# Side-chain substitutions in a minibinder against an LprI-like domain

The site on this target, a lysozyme inhibitor LprI-like N-terminal domain-containing protein from Rhodobacterales, posed a mixed chemical problem. Its helices displayed aromatic and aliphatic side chains beside charged ones, and a neighbouring strand exposed backbone amides and carbonyls. A binder had to cover nonpolar surface without stranding polar groups away from water.

Target sequence: MMRCLFFCVLLLSGPAAAQDLSFQIAPTESCLWDSGNTGEKRACIGRAAAACMEQPGGSSTVAMGFCLDQELAYWDDMLNDAYGQLMQAMRAADEGLPSHLAIQANSLRDMQRAWIPYRDARCTHEASLWQGGTGASPAYLNCILHETGEQALYLGALYSGEG

Starting 82-residue minibinder: QVTIDVSADIDPAELMRIAFAALRRFLAEQGVDLSAKDATLTPLPPAPDGAQRFRLRAEGRDRTFTLTLRVADDDRRRITVE

The two are predicted to dock like this:
């Protein structure tokens, strides 16, 4: 039984029909589930996008954009959820403090507001290293993906108290 | 059928991120959540003018969308959703 037959069938199935490019979040989510701490979880960022781009037809600029954007949306949702929960907790903690010490929520907001333009500028610089080549747009989006994933993990660790 | 126009003032390196962000915003306004779950992109034959075409399907949805990426005469890029 019959790896050769399945392999041959896959090689023959390509010529006349458009090949579907499927994104699945499972490679990233399984990695996160199997990881014990934030440091190990950082290695999970980009795994679903990479699996998506390894498929036939996954190396075109639009295909890479699709794959990277789909995982970026996952991490953006995680970042926004972690930020919202953390803001709620910090506003509650600030209510128990004198007004001049009640700065947890405002300083978190200021941190995120500073982080967004930093992320964008860093990724503009990394894309510039392609000197206008066709890899620049995927490189920009991949940089945004990794920066967003790392920030989501950082805020998640703050909320959970892993500190 | 709706056309999403991507400004010619955009850094070309940012094009794919901006295009997909605009697409997500448009789909959300139509009640379609193109979330970070499973999705399928299928290349389609190009339009007669050479524009790239794709079918996008979100897993668990009955809706599919045809995306057309077109370069305008002034280097603007447009995404048409059907």

In the starting model, the binder's first helix lay against the target helices, while its second strand paired with target L21 and F23. A script chose substitutions in the binder, and each step was compared with the template, meaning the best design up to that point. All structures and effects on binding described here came from computation, and none was measured experimentally.

## 1. P12→E

P12→E was predicted to diminish binding. The proline, in the binder's first helix, had only grazed target S137, yet the glutamate variant could not be placed reliably. So slight a contact did not explain the loss, although proline's rigidity may have mattered. The starting design remained the template.

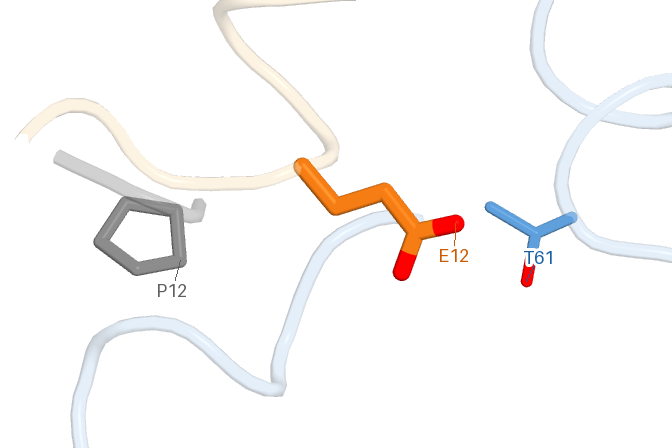
P12→E is shown with target T61, with the old side chain in gray, the new one in orange and the target in blue. In every panel, a dashed line is a polar contact in that particular model; some don't hold up in repeat predictions, and the text doesn't count them.

## 2. A36→S + D38→P

A36→S + D38→P gave a poorer predicted binder and was dropped. In this binder loop, A36 had rested against target Y74, while D38 had packed against target Q24 and hydrogen-bonded to the backbone of target I25. Serine made no lasting contact, and proline, whose side chain cannot hydrogen-bond, merely brushed target F23. Either substitution could have been responsible.

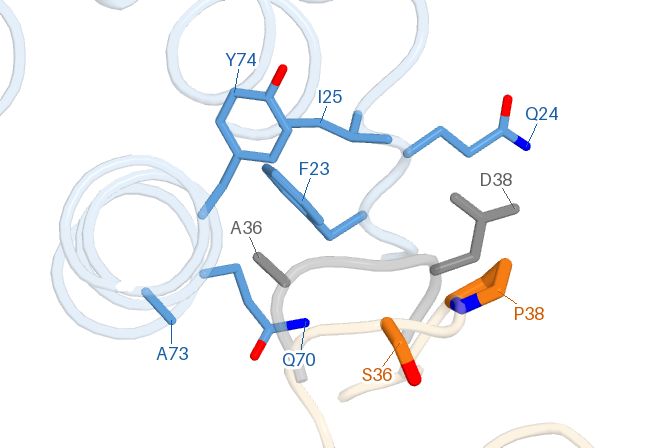
A36→S + D38→P is shown with target F23, Q24, I25 and Y74.

## 3. L34→F

With L34→F, predicted affinity was lower, and leucine was kept. Both side chains at this loop position only skimmed target Q70. Elsewhere, binder R17 lost its salt bridge to target D120 and its packing against target Y140, and binder A13 exchanged target A136 for L141. The larger ring may have shifted the binder, at a cost that new packing by its M16 and T42 did not repay.

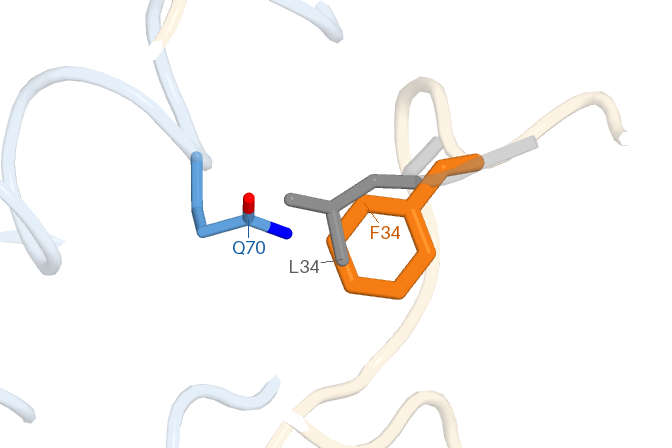
L34→F is shown beside target Q70.

## 4. L34→F + P43→A

L34→F + P43→A was predicted to destabilize the complex, so the template stood. Neither new residue held a contact, whereas binder L34 had lightly touched target Q70 and binder P43, in the second strand, had grazed target A18 and Q19. Binder A13 lost its packing against target A136 and its hydrogen bond to target S137, against which it now simply packed, and binder E14 left target Y140. Distant substitutions again appeared to have disturbed the first helix.

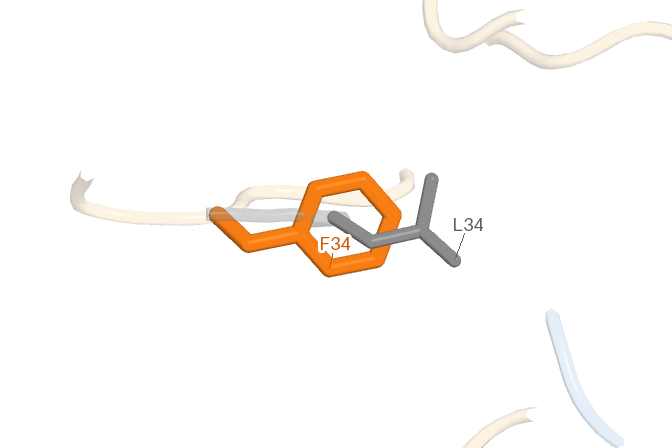
L34→F is shown with the old binder overlaid on the new pose and no target residue near enough to draw.

## 5. M16→F

M16→F was predicted to be severely damaging and was rejected. The methionine had reached from the first helix to target V62, but the variant yielded no dependable binding geometry. A rigid ring may have been harder to accommodate here than a flexible thioether chain.

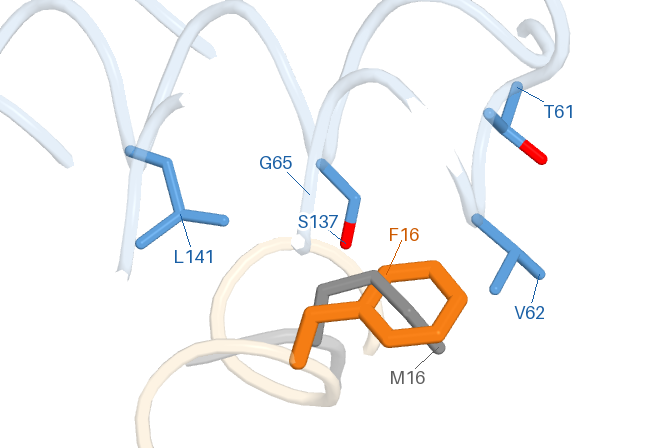
M16→F is shown among target T61, V62, G65, S137 and L141.

## 6. F20→R

Predicted affinity was far lower after F20→R, and the template was unchanged. The phenylalanine, in the first helix, had covered target G65, F66 and D69, where glycine's lack of a side chain left room for a ring. Arginine might in principle have paired with target D69, but no reliable arrangement emerged. This patch probably needed nonpolar cover more than a countercharge.

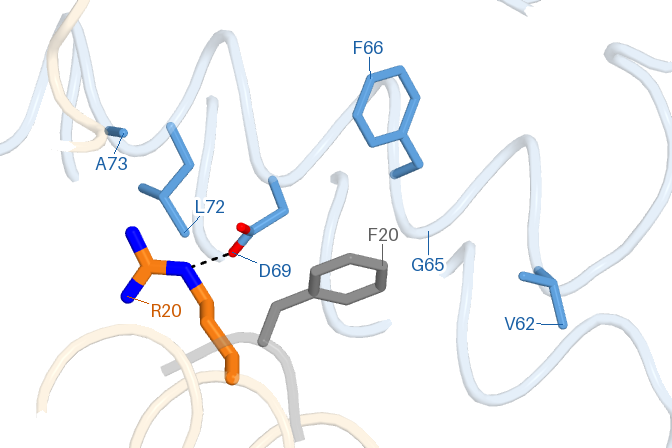
F20→R is shown with target V62, G65, F66 and D69.

## 7. R77→L

R77→L was predicted to boost binding greatly, and the variant became the template. Neither residue at this position, in the binder's fifth strand, made a persistent target contact, and the only gain elsewhere was packing of binder M16 against target S137. The contacts did not account for so large an effect; an influence on the binder's own fold was one possibility.

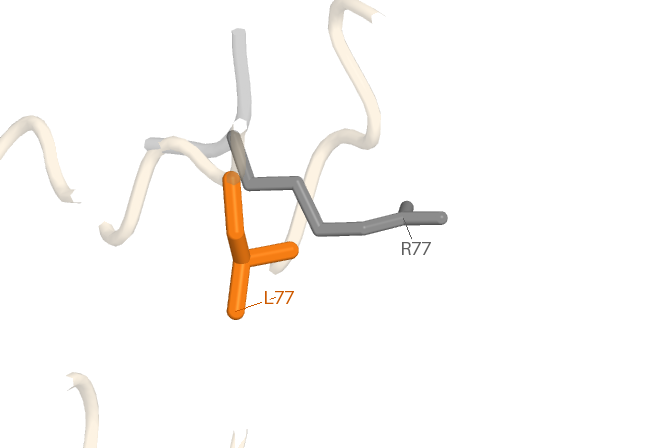
R77→L is shown with no target residue close enough to draw.

## 8. P12→E + M16→F

P12→E + M16→F was predicted to be tolerated, with binding about unchanged, and was not adopted. Binder P12 had no steady contact in this template, whereas glutamate packed against target T61 and hydrogen-bonded to it. At position 16, methionine's contact with target S137 gave way to ring packing against target T61 and V62. The neutral result could have concealed opposing effects.

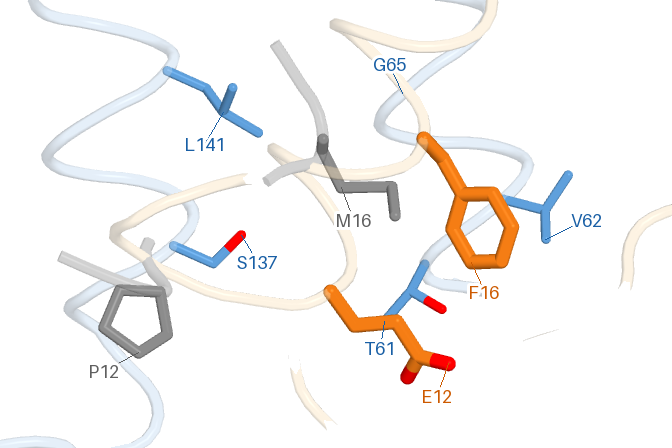
P12→E + M16→F is shown with target T61, V62, G65 and S137.

## 9. D38→Y + F54→M

D38→Y + F54→M produced a much poorer predicted binder and was discarded. Tyrosine still lay against target Q24 but lacked aspartate's hydrogen bond to the target I25 backbone. In the third strand, methionine preserved phenylalanine's contact with target V62. Binder K37 traded its hydrogen bond to target Q70 for backbone pairing with target I25 and a salt bridge to target E29, while binder M16 left target S137. The loop had apparently rearranged, but neither substitution could be blamed alone.

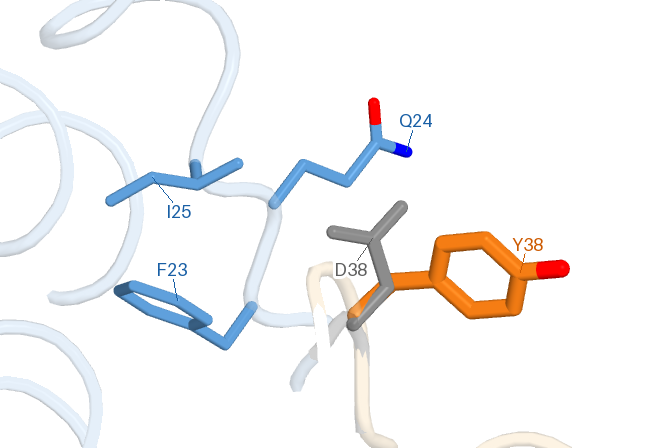
D38→Y is shown with target F23, Q24 and I25.

## 10. M16→F

M16→F, now on the template carrying L77, was predicted to diminish binding sharply and was not retained. As in step 8, the ring met target T61 and V62 instead of S137. The two variants differed only at binder position 12, so glutamate there had evidently offset the cost of phenylalanine, perhaps through its hydrogen bond to target T61. That benefit depended on context, since P12→E alone had been unfavorable in the starting design.

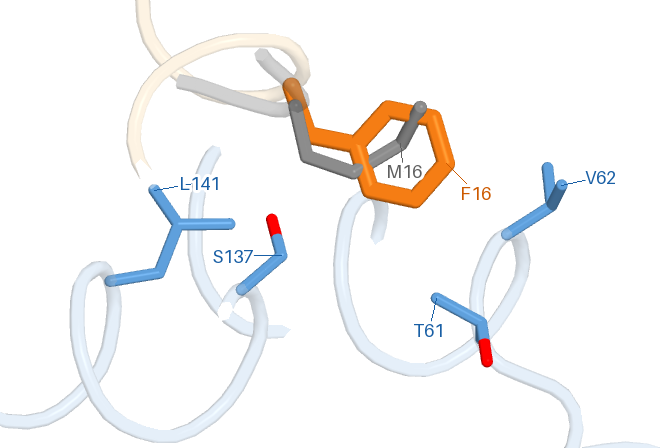
M16→F is shown with target T61, V62, S137 and L141.

## 11. A36→L

A36→L was predicted to be damaging, and alanine stayed. The small methyl group had packed against target Y74, whereas leucine lost that contact and only brushed target D77. Added hydrophobic bulk seemingly did not fit where this loop met the tyrosine.

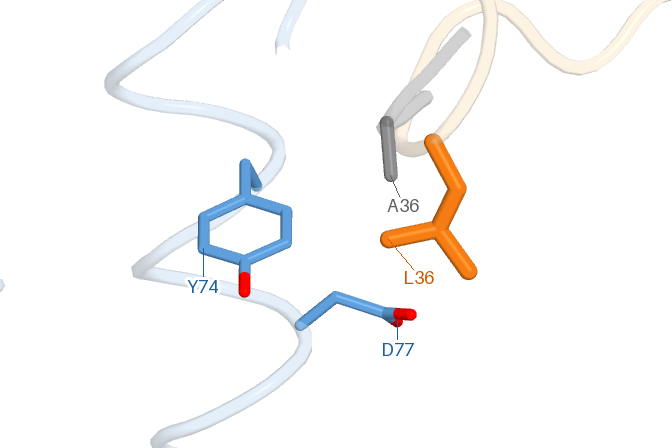
A36→L is shown with target Y74 and D77.

## 12. I10→T

I10→T left predicted affinity about the same, and the template was kept. Neither residue engaged the target consistently from the loop before the first helix. Threonine preserved isoleucine's β-branching while adding a hydroxyl, which may have made it an easy replacement away from the interface.

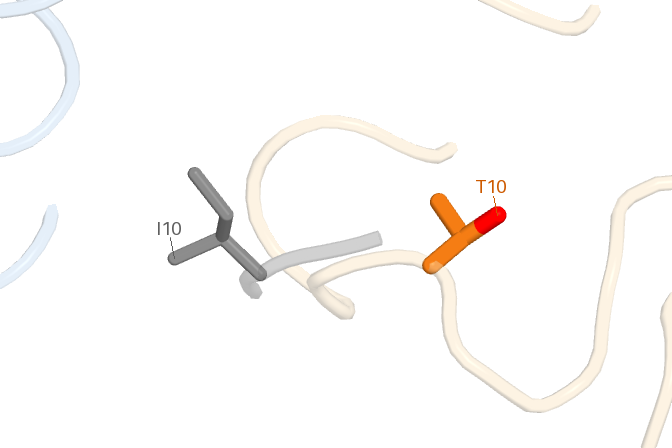
I10→T is shown with the old binder superimposed on the new pose and no target residue within drawing range.

## 13. R17→Q

R17→Q was predicted to destabilize the complex markedly and was rejected. From the first helix, arginine had packed against target Y140, L141 and I144 and formed a salt bridge with target D120, despite the like charge of target R119 nearby. The glutamine variant had no trustworthy pose. A shorter, neutral side chain presumably could not combine that packing with ion pairing.

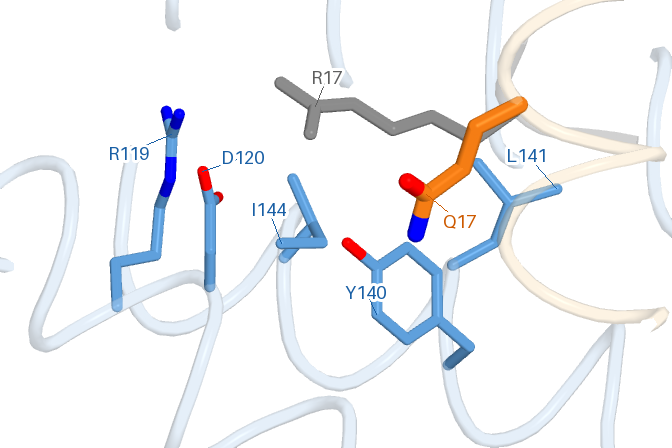
R17→Q is shown on the earlier design's pose with target R119, D120, Y140, L141 and I144.

## 14. E14→L + R17→Q

With E14→L + R17→Q, predicted affinity was much lower, and neither substitution was carried forward. Leucine lay against target Y140, as glutamate had. Glutamine still reached target Y140 and L141, but the I144 contact and D120 salt bridge were gone. Binder M16 also left target S137, and binder K37 changed partners. Together with step 13, this suggested that losing arginine cost more than was gained by easing repulsion from target R119.

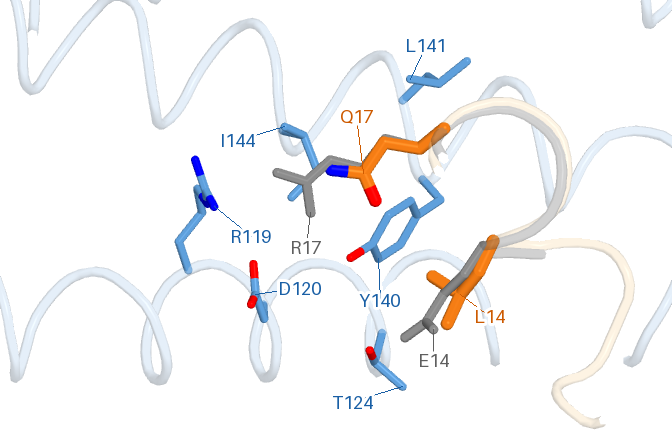
E14→L + R17→Q is shown with target R119, D120, Y140, L141 and I144.

## 15. M16→L + P43→A

M16→L + P43→A was predicted to be advantageous, and both substitutions entered the template. Where methionine had packed against target S137, leucine nestled among target T61, G65, S137 and P138 and made a backbone hydrogen bond to S137. Alanine at position 43 kept only proline's glancing contact with target A18. The compact, branched leucine plausibly fitted this recess better than methionine or phenylalanine, although no variant isolated its contribution.

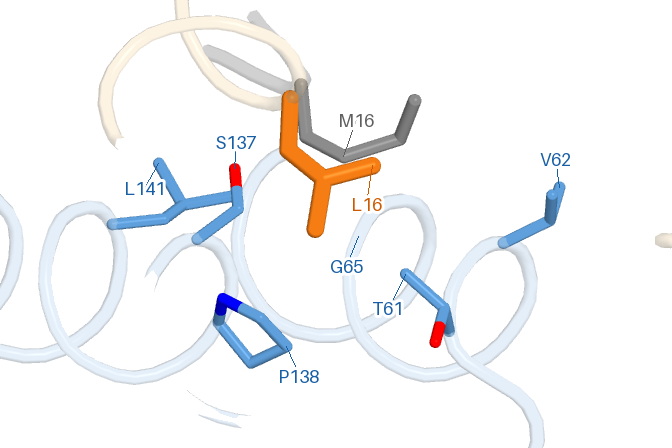
M16→L is shown among target T61, V62, G65, S137, P138 and L141.

## 16. A13→Y

A13→Y made a poorer predicted binder and was set aside. In the first helix, tyrosine retained alanine's packing against target A136 and backbone hydrogen bond to target S137, and additionally reached target A127, S128 and Y140. These gains did not explain the decline, which may have reflected crowding or the cost of burying a hydroxyl.

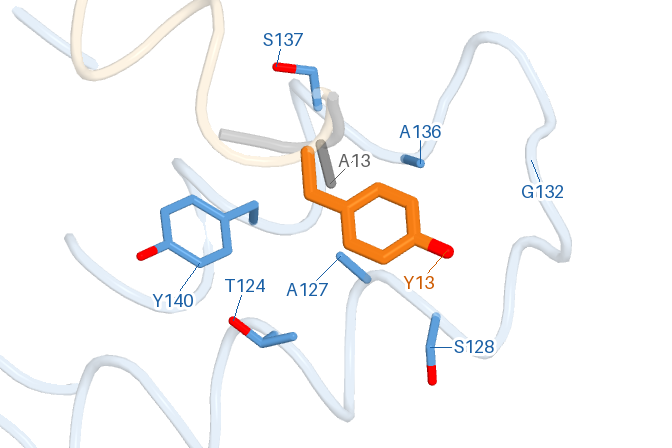
A13→Y is shown with target A127, S128, A136, S137 and Y140.

## 17. R24→I

R24→I was predicted to diminish binding severely, so arginine was retained. It had extended from the first helix to form a salt bridge with target D69, a hydrogen bond with target Q70 and packing against target A73. The isoleucine variant could not be positioned with confidence, probably because a short hydrocarbon could replace neither polar interaction.

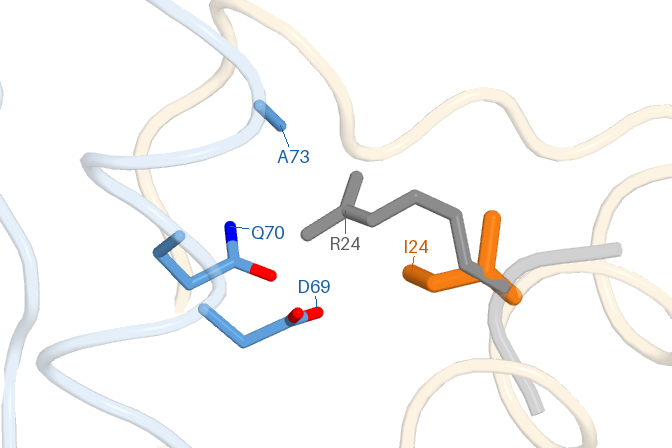
R24→I is shown with target D69, Q70 and A73.

## The resulting design and the target's preferences

The best design carried M16→L + P43→A + R77→L. It was a far better predicted binder than the starting design, and its interface was modelled with confidence.

Final sequence: QVTIDVSADIDPAELLRIAFAALRRFLAEQGVDLSAKDATLTALPPAPDGAQRFRLRAEGRDRTFTLTLRVADDDRLRITVE

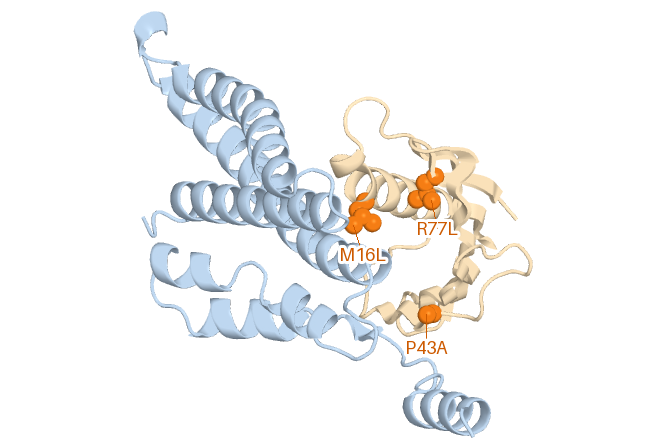
The final complex is shown with the target in pale blue, the binder in pale orange and side chains differing from the start as orange spheres.

The predictions favored a binder helix with a nonpolar centre and well-placed positive charges. Binder F20 covered target G65 and F66, binder L16 fitted between target T61 and P138, and binder R17 and R24 paired with target D120 and D69, respectively. A small residue suited binder position 13. Alongside, binder A39 and L41 paired through their backbones with target F23 and L21, while binder F54 and L56 covered target V62 and F66, although none of these was varied alone. Away from the interface, leucine was strongly preferred to arginine at binder position 77.

The predictions disfavored replacing either interface arginine with a shorter neutral residue, putting a positive charge at binder position 20, or installing F16 without E12. They also argued against extra bulk at binder positions 13, 34 and 36, even where the larger side chain touched more of the target.